The target was the pyocin activator protein PrtN from Gammaproteobacteria.

Target sequence: MKMNDVEVLTVALEGDLLKLHGPIMTGDHLLKALGYASQEALRQSIVRNTVPVPVFKMEKRRGYFVLVKDVANYLAQRRYAIKAGGSYID

Starting nanobody (VHH), numbered sequentially along the chain: QWQLVESGGGLVQAGGSLRLSCTASGFTIGDFGVGWYRQTAGNEREWVAFINDVGRILYADSVKGRFTISRDNAKNTVYLQMNSLKPEDTAVYYCAAFNTLRGLTSWGQGTPVTVSS

Computed backbone of the complex, before any changes:
């Protein structure tokens, strides 16, 4: 897996996700992006420290938040994690 | 449906400059990330430069400081300004547009660039 393949996909995803969500994701969008079936599943993953990207709270805001940049990086890395399959964009 | 047409290639001496154009039809180029790629005979396509749909730019190390990617949404076109050209830049140059949520364009025929010593 070439580093520039992952980096290019990360920057492409970041652009697309920024247009849809702005710089942060929360709520149902966060669940869908990371593949959690419910808010409860996410909360259990947070307690167990198994969320694949940094999760944070914002002062005086309900719920959990992630950066679009971190989601984009995670998704791009997962897309290319399978070395035997020769995965790439196209 | 979605098409990109590359143009602007040609023969140039080492040290010279060329500007390639990648013009979209059937879609609005500003909604997509656009990459430039190049290919020599018998080799895989090599990524050269990328501009995402909010204007963030990446370059391959081999072209940094010499090539500049830009977008003119009014002309539905992405450009690759190639300065200080070297013989190793000789290739057929292709562009591709994709939005990771909506799709990827097909490769076009490309535009050949030859840099002579």
């Amino acid at each position: 897996m070439k580093m520039n393949d992952v980096e290019v996909l990360t920057v492409a995803l970041e652009g697309d996700l920024l247009k849809l969500h702005g710089p942060i994701m929360t709520g149902d969008h966060l669940l869908k992006a990371l593949g959690y079936a419910s808010q409860e599943a996410l909360r259990q993953s947070i307690v167990r420290n198994t969320v694949p990207v940094p999760v944070f709270k914002m002062e005086k805001r309900r719920g959990y938040f992630v950066l679009v940049k971190d989601v984009a990086n995670y998704l791009a890395q997962r897309r290319y994690a399978i070395k035997a399959g020769g995965s790439y964009i196209d | 449906q979605w098409q990109l047409v590359e143009s602007g290639g040609g023969l140039v001496q080492a040290g010279g400059s060329l500007r390639l154009s990648c013009t979209a039809s059937g879609f609005t180029i500003g909604d997509f990330g656009v990459g430039w790629y190049r290919q020599t005979a018998g080799n895989e396509r090599e990524w050269v430069a990328f501009i995402n749909d909010v204007g963030r730019i990446l370059y391959a190390d081999s072209v940094k400081g010499r090539f500049t990617i830009s977008r003119d949404n009014a002309k539905n076109t992405v450009y690759l300004q190639m300065n200080s050209l070297k013989p190793e830049d000789t290739a057929v140059y292709y562009c591709a547009a994709f939005n990771t949520l909506r799709g990827l364009t097909s490769w076009g025929q490309g535009t050949p660039v030859t840099v002579s010593s």

Every structure and every effect on binding described here came from computation, and none was measured by experiment.

The T100S variant was predicted to lose much of its affinity for the target. In the starting binder, Thr100 of CDR3 rested against target Ala12 and Leu13 and hydrogen-bonded to target Asp16 through both its backbone and its side chain. Serine keeps the hydroxyl but lacks the methyl group, which suggests that nonpolar contact mattered here, although the variant gave no reliable bound structure in which to check this.

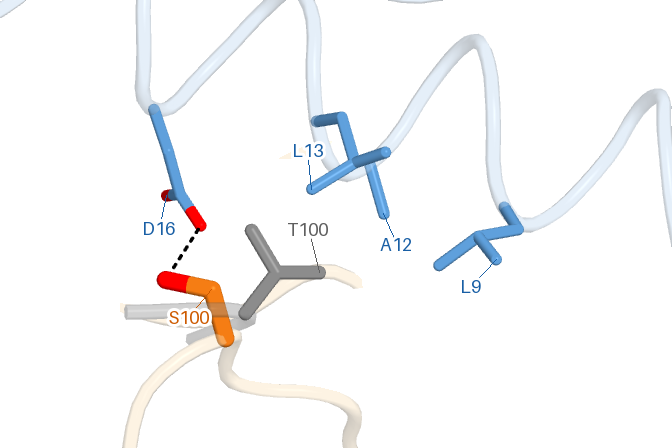
T100S is shown with the old side chain in gray, the new one in orange, and target Leu9, Ala12, Leu13 and Asp16 in blue. In every panel, a dashed line is a polar contact in that particular model; the description keeps to bonds found in a majority of the models.

When T100W was applied to the starting binder, predicted binding stayed about level. Tryptophan gave up threonine's hydrogen bonds to target Asp16 and its contact with Ala12, and lay against target Leu9 and Leu13. The broad indole ring may have recovered in hydrophobic contact what was lost in polar bonding. Threonine was retained.

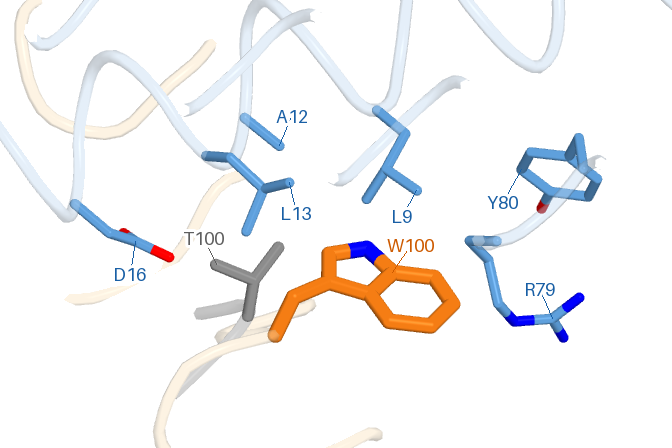
T100W is shown with target Leu9, Ala12, Leu13, Asp16, Arg79 and Tyr80.

After N99H, also in CDR3, the binder was expected to bind more tightly. Asparagine had formed a hydrogen bond to target Asp16, whereas histidine lay against that residue without one. The imidazole ring may have fitted the surface better, but the contacts alone did not explain the gain. This variant became the parent sequence, the basis for subsequent replacements and comparisons.

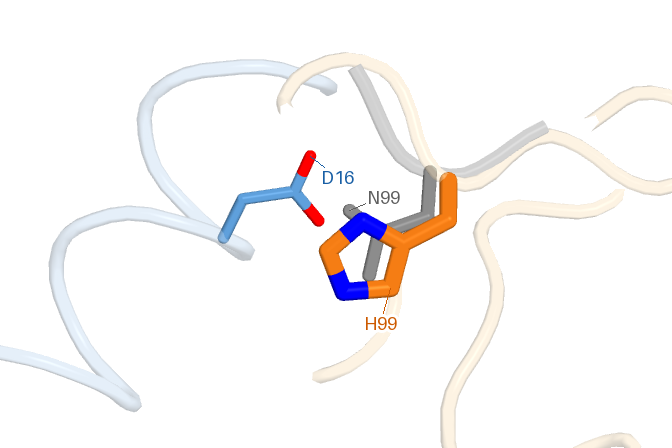
N99H is shown beside target Asp16.

R56L, in CDR2, rendered the modelled binder far less adherent to the target. Binder Arg56 had made a salt bridge with target Glu14 while leaning on target Val11. Leucine could in principle supply the nonpolar contact but not the charge, so loss of the ion pair was a plausible cause. The variant could not be placed on the target with confidence.

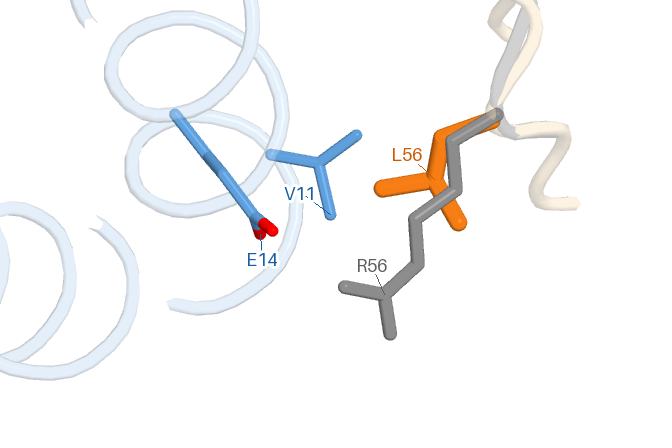
R56L is laid onto the pose of the parent sequence, with target Val11 and Glu14.

With L58R, the computed association deteriorated sharply. Leu58 of the binder's CDR2 had sat against target Glu7, Val8 and Val11, and no dependable complex emerged with arginine in its place. Although the nearby glutamate offered an opposite charge, the two valines probably made this a poor site for a long, strongly hydrated side chain.

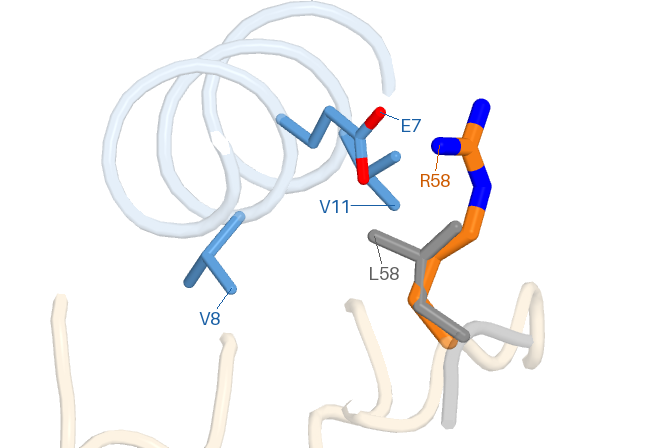
L58R is shown with target Glu7, Val8 and Val11.

The G30S/D53S variant was predicted to keep roughly the affinity of the parent sequence. In CDR1, residue 30 hydrogen-bonded to target Lys19 through its backbone, whether it was glycine or serine. In CDR2, Asp53 had touched target Gly15 and Lys19 and bonded to the backbone of target Asp16, at the price of bringing two negative charges together. Ser53 kept only the Lys19 contact. Relief of repulsion may have offset the lost contacts, though the two replacements were not separated in this comparison. Neither was carried forward.

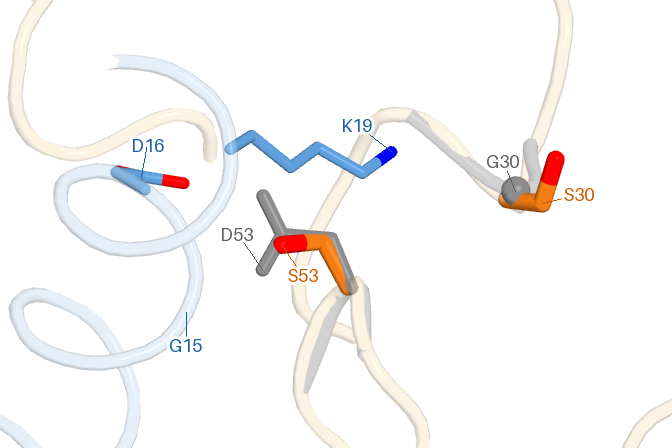
G30S/D53S is shown with target Gly15, Asp16 and Lys19.

When D53V was applied, predicted binding rose markedly. Valine preserved the contacts with target Gly15 and Lys19, while both the hydrogen bond and the like-charge pairing with target Asp16 disappeared. Nearby, binder Asn52 gained contact with Gly15, and binder Val54 lost its contacts with Gly15 and Lys19. A glycine leaves a shallow opening on a helix surface, and valine probably covered it without the electrostatic cost of aspartate. D53V joined N99H in the parent sequence.

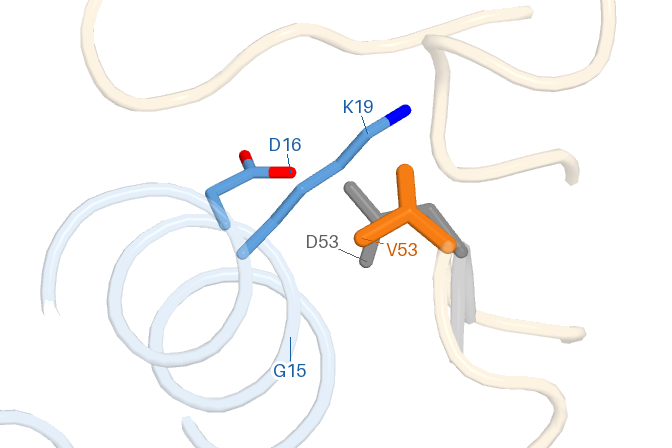
D53V is shown with target Gly15, Asp16 and Lys19.

V53S left the binder with a much weaker predicted hold on the target. Serine still touched target Lys19, but exchanged valine's packing against target Gly15 for a hydrogen bond to its backbone. Binder Thr100 lost its contact with target Ala12 and its side-chain bond to Asp16, and new contacts from binder Val54 and Leu101 did not compensate. Since serine is also uncharged, valine's advantage seemed to involve its nonpolar shape as well as its neutrality.

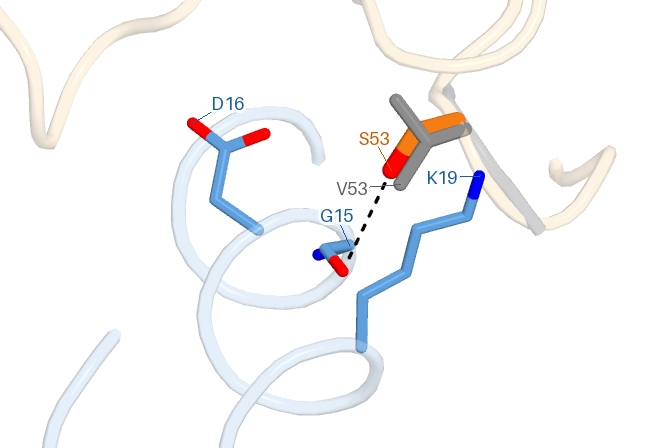
V53S is shown with target Gly15, Asp16 and Lys19.

After L101P, in CDR3, the binder was expected to bind more loosely. Leucine had reached target Asp16, Leu17 and Leu20, whereas proline made no persistent contact. The backbone hydrogen bond from binder Thr100 to Asp16 also vanished, as did the contact of binder Asn52 with target Gly15, although binder Phe98 now met target Val8. Proline restricts the backbone, and it may have distorted the loop besides removing a hydrophobic contact.

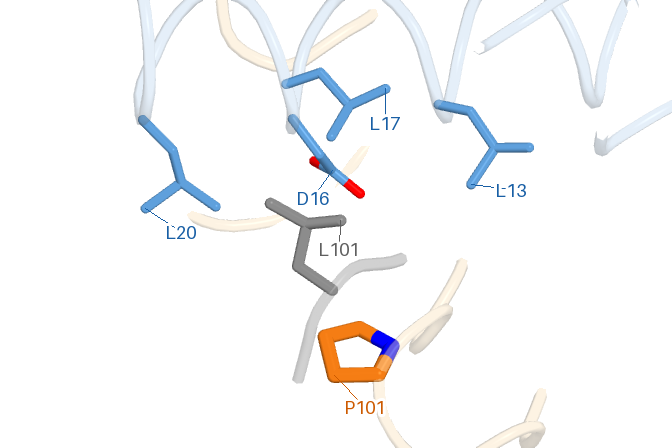
L101P is shown with target Leu13, Asp16, Leu17 and Leu20.

With N52A, the modelled association weakened. Asn52 of CDR2 had hydrogen-bonded to the backbone of target Val11 and fitted against Val11 and Gly15. Alanine retained only the packing with Val11. Binder Val53 also lost touch with Gly15, while binder Val54 picked up target Lys19. The amide's bond to the main chain probably helped to seat this loop on the helix.

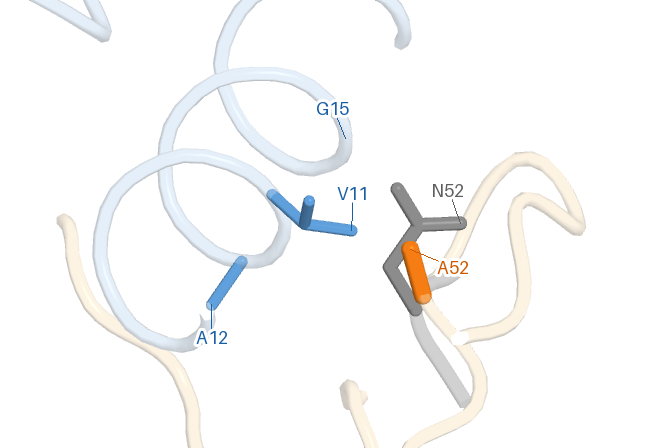
N52A is shown with target Val11, Ala12 and Gly15.

The T100K variant was predicted to suffer a large loss of affinity. Lysine kept the backbone hydrogen bond to target Asp16 and reached target Leu9, but gave up threonine's side-chain bond and its contacts with target Ala12 and Leu13. Binder Leu101 gained contact with Leu13 without rescuing the result, and no salt bridge to Asp16 appeared. Threonine and tryptophan, the two tolerated residues, had both touched Leu13 directly, which may be what this position required.

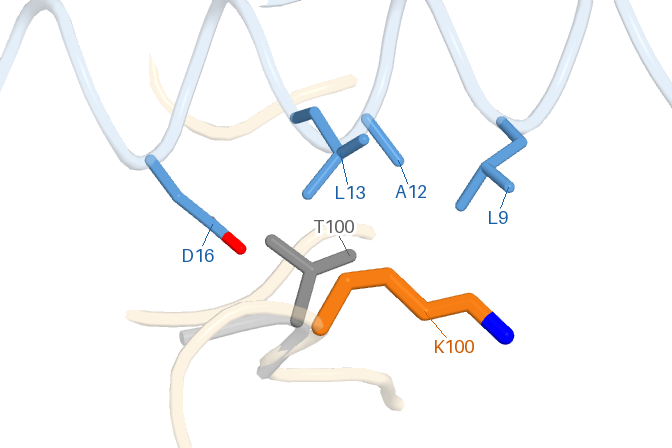
T100K is shown with target Leu9, Ala12, Leu13 and Asp16.

When F50L was applied in CDR2, computed binding remained essentially flat. Phenylalanine had spanned target Val8, Val11 and Ala12. Leucine held on to both valines, and binder Phe98 took up contact with Ala12. An aromatic ring therefore seemed dispensable so long as this hydrophobic patch stayed covered. The parent sequence kept Phe50.

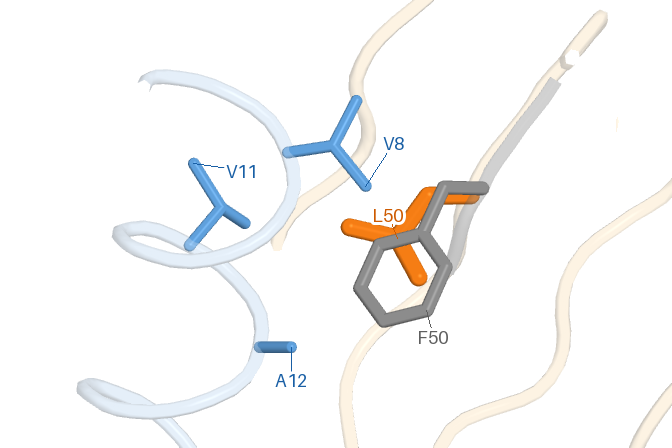
F50L is shown with target Val8, Val11 and Ala12.

After F50I, the binder was expected to bind less tightly. Of phenylalanine's three partners on the target, isoleucine kept Ala12 and lost Val8 and Val11, while binder Phe98 again gained contact with Ala12. Isoleucine is the same size as leucine but branches closer to the backbone, so the difference between them probably lay in shape and reach toward the two valines.

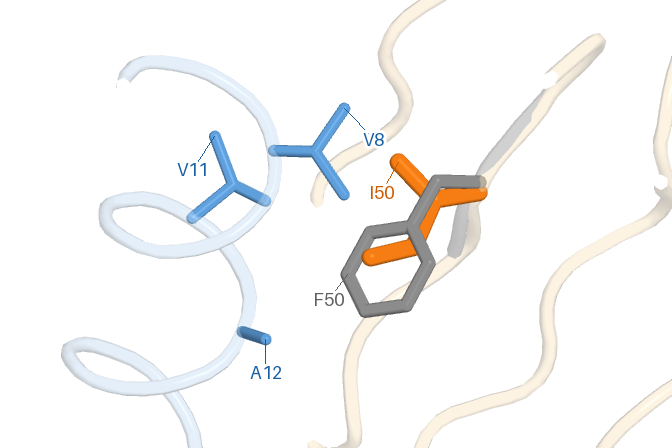
F50I is shown with target Val8, Val11 and Ala12.

V53Y made the binder far less adherent in the prediction. Valine had fitted against target Gly15 and Lys19, whereas the tyrosine variant had no well-defined binding mode. The phenolic ring may have been too bulky for so close an approach to the helix, but there were no trustworthy contacts to confirm this.

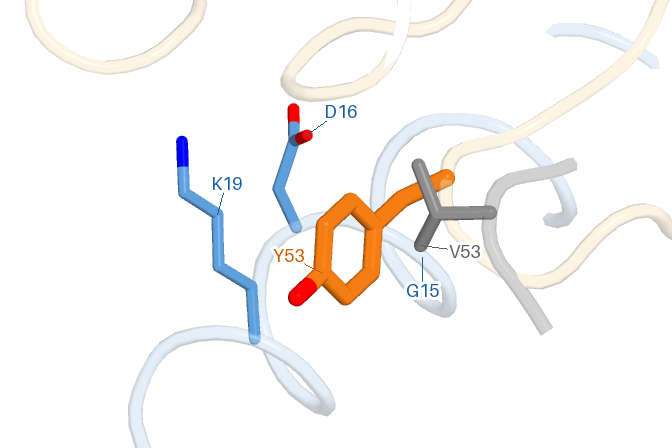
V53Y is shown with target Gly15, Asp16 and Lys19.

With F50V, the computed association fell off steeply. Where phenylalanine had covered target Val8, Val11 and Ala12, valine only grazed Val8. Binder Phe98 once more met Ala12, apparently to little avail. The decline from leucine through isoleucine to valine suggested that hydrophobicity was not enough at position 50, and that the side chain also had to extend to both target valines.

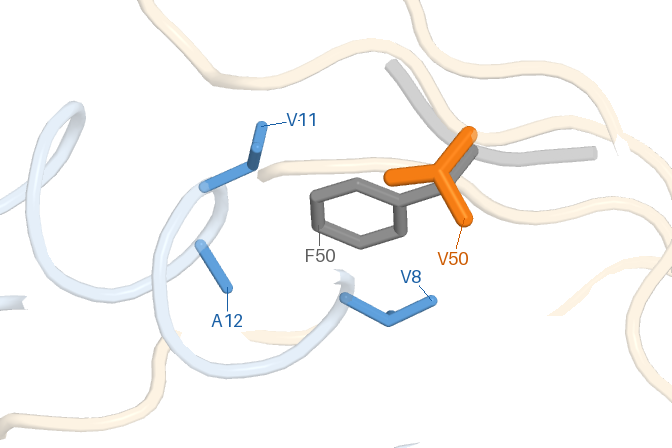
F50V is shown with target Val8, Val11 and Ala12.

The N52V variant was predicted to have much lower affinity, and its position on the target was uncertain. Like alanine, valine could not reproduce the hydrogen bond from binder Asn52 to the backbone of target Val11. Its greater penalty hinted that a branched side chain also crowded the space beside target Val11 and Gly15, even though the same residue had suited the adjacent binder position 53.

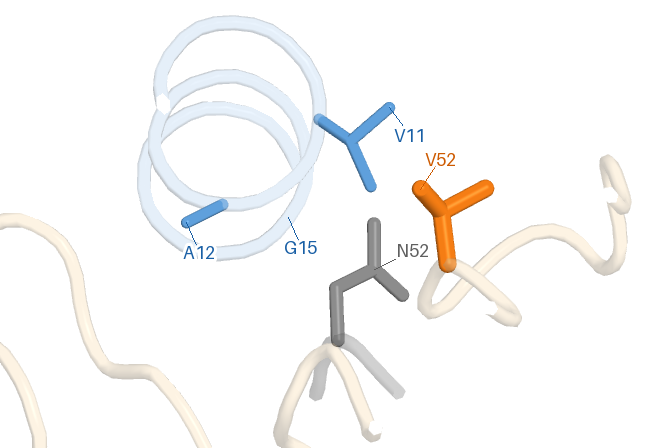
N52V is shown with target Val11, Ala12 and Gly15.

When R56K/F98V was applied, predicted binding went up. In CDR2, Lys56 preserved arginine's salt bridge with target Glu14 and its contact with Val11, although it lay near the like charge of target Lys69. In CDR3, residue 98 only brushed target Asp16, before and after the replacement. These contacts did not explain the improvement, and neither replacement could be credited alone. Both entered the parent sequence.

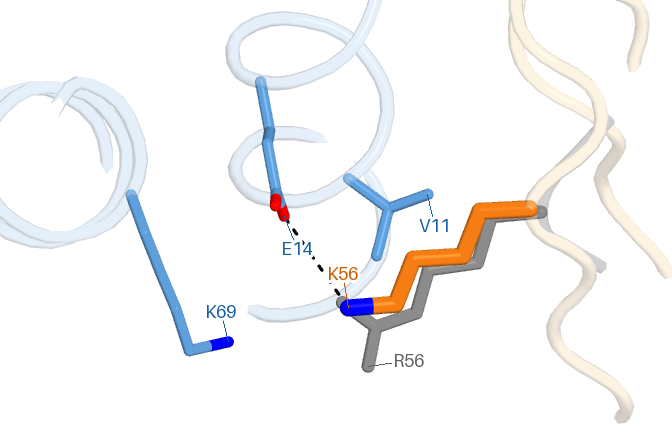
R56K is shown with target Val11, Glu14 and Lys69.

L58D greatly loosened the binder's modelled grip on the target. Aspartate lost leucine's contacts with target Val8 and Val11 and remained against target Glu7, which carries the same charge. Binder Phe50 and Lys56 both lost contact with Val11, and the salt bridge between binder Asp31 and target Lys19 was broken. Repulsion probably contributed, but since arginine had also fared badly here, the simplest inference was that position 58 needed a nonpolar side chain.

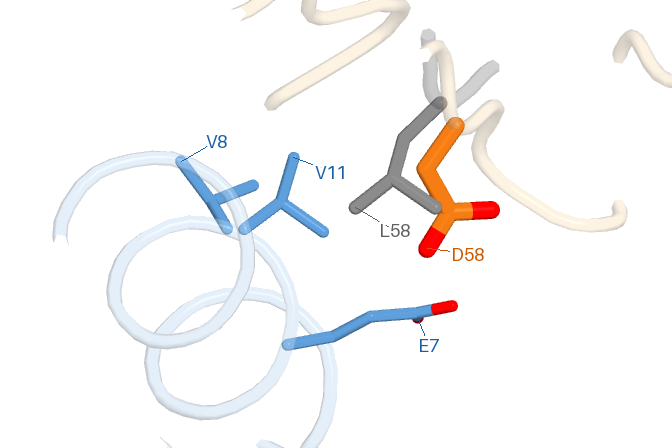
L58D is shown with target Glu7, Val8 and Val11.

The best design of the series carried D53V/R56K/F98V/N99H. It was predicted to bind far better than the starting nanobody, and its interface was modelled with confidence.

Final sequence: QWQLVESGGGLVQAGGSLRLSCTASGFTIGDFGVGWYRQTAGNEREWVAFINVVGKILYADSVKGRFTISRDNAKNTVYLQMNSLKPEDTAVYYCAAVHTLRGLTSWGQGTPVTVSS

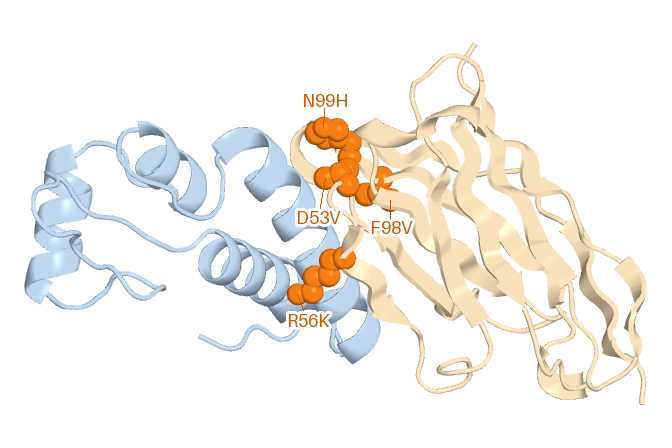
The final complex is shown with the target in pale blue, the binder in pale orange, and the side chains that differ from the start as orange spheres.

The predictions favored a binder that covered the helical surface of PrtN from Asn4 to about Lys19 with closely fitting nonpolar side chains. The patch around target Val8, Val11 and Ala12 was served by binder Phe50 and Leu58, alongside framework Trp47, which was never varied. Position 50 needed the reach of phenylalanine or leucine. Over target Gly15 and Lys19, binder position 53 did best with the compact, uncharged valine. In CDR3, Thr100 lay against target Ala12 and Leu13, with tryptophan a tolerated alternative, and Leu101 against target Asp16 and Leu17.

The favored polar contacts bordered this core. Binder Asn52 bonded to the backbone of target Val11 and binder Thr100 to target Asp16, while salt bridges joined a positive residue at binder position 56 to target Glu14, and binder Asp31 to target Lys19. Histidine was preferred to asparagine at binder position 99, for reasons the contacts left unclear.

On the binder, the predictions argued against a charge of either sign at position 58, loss of the positive charge at 56, and β-branched side chains at 50. They also disfavored aspartate, serine or tyrosine at 53, alanine or valine at 52, serine or lysine at 100, and proline at 101.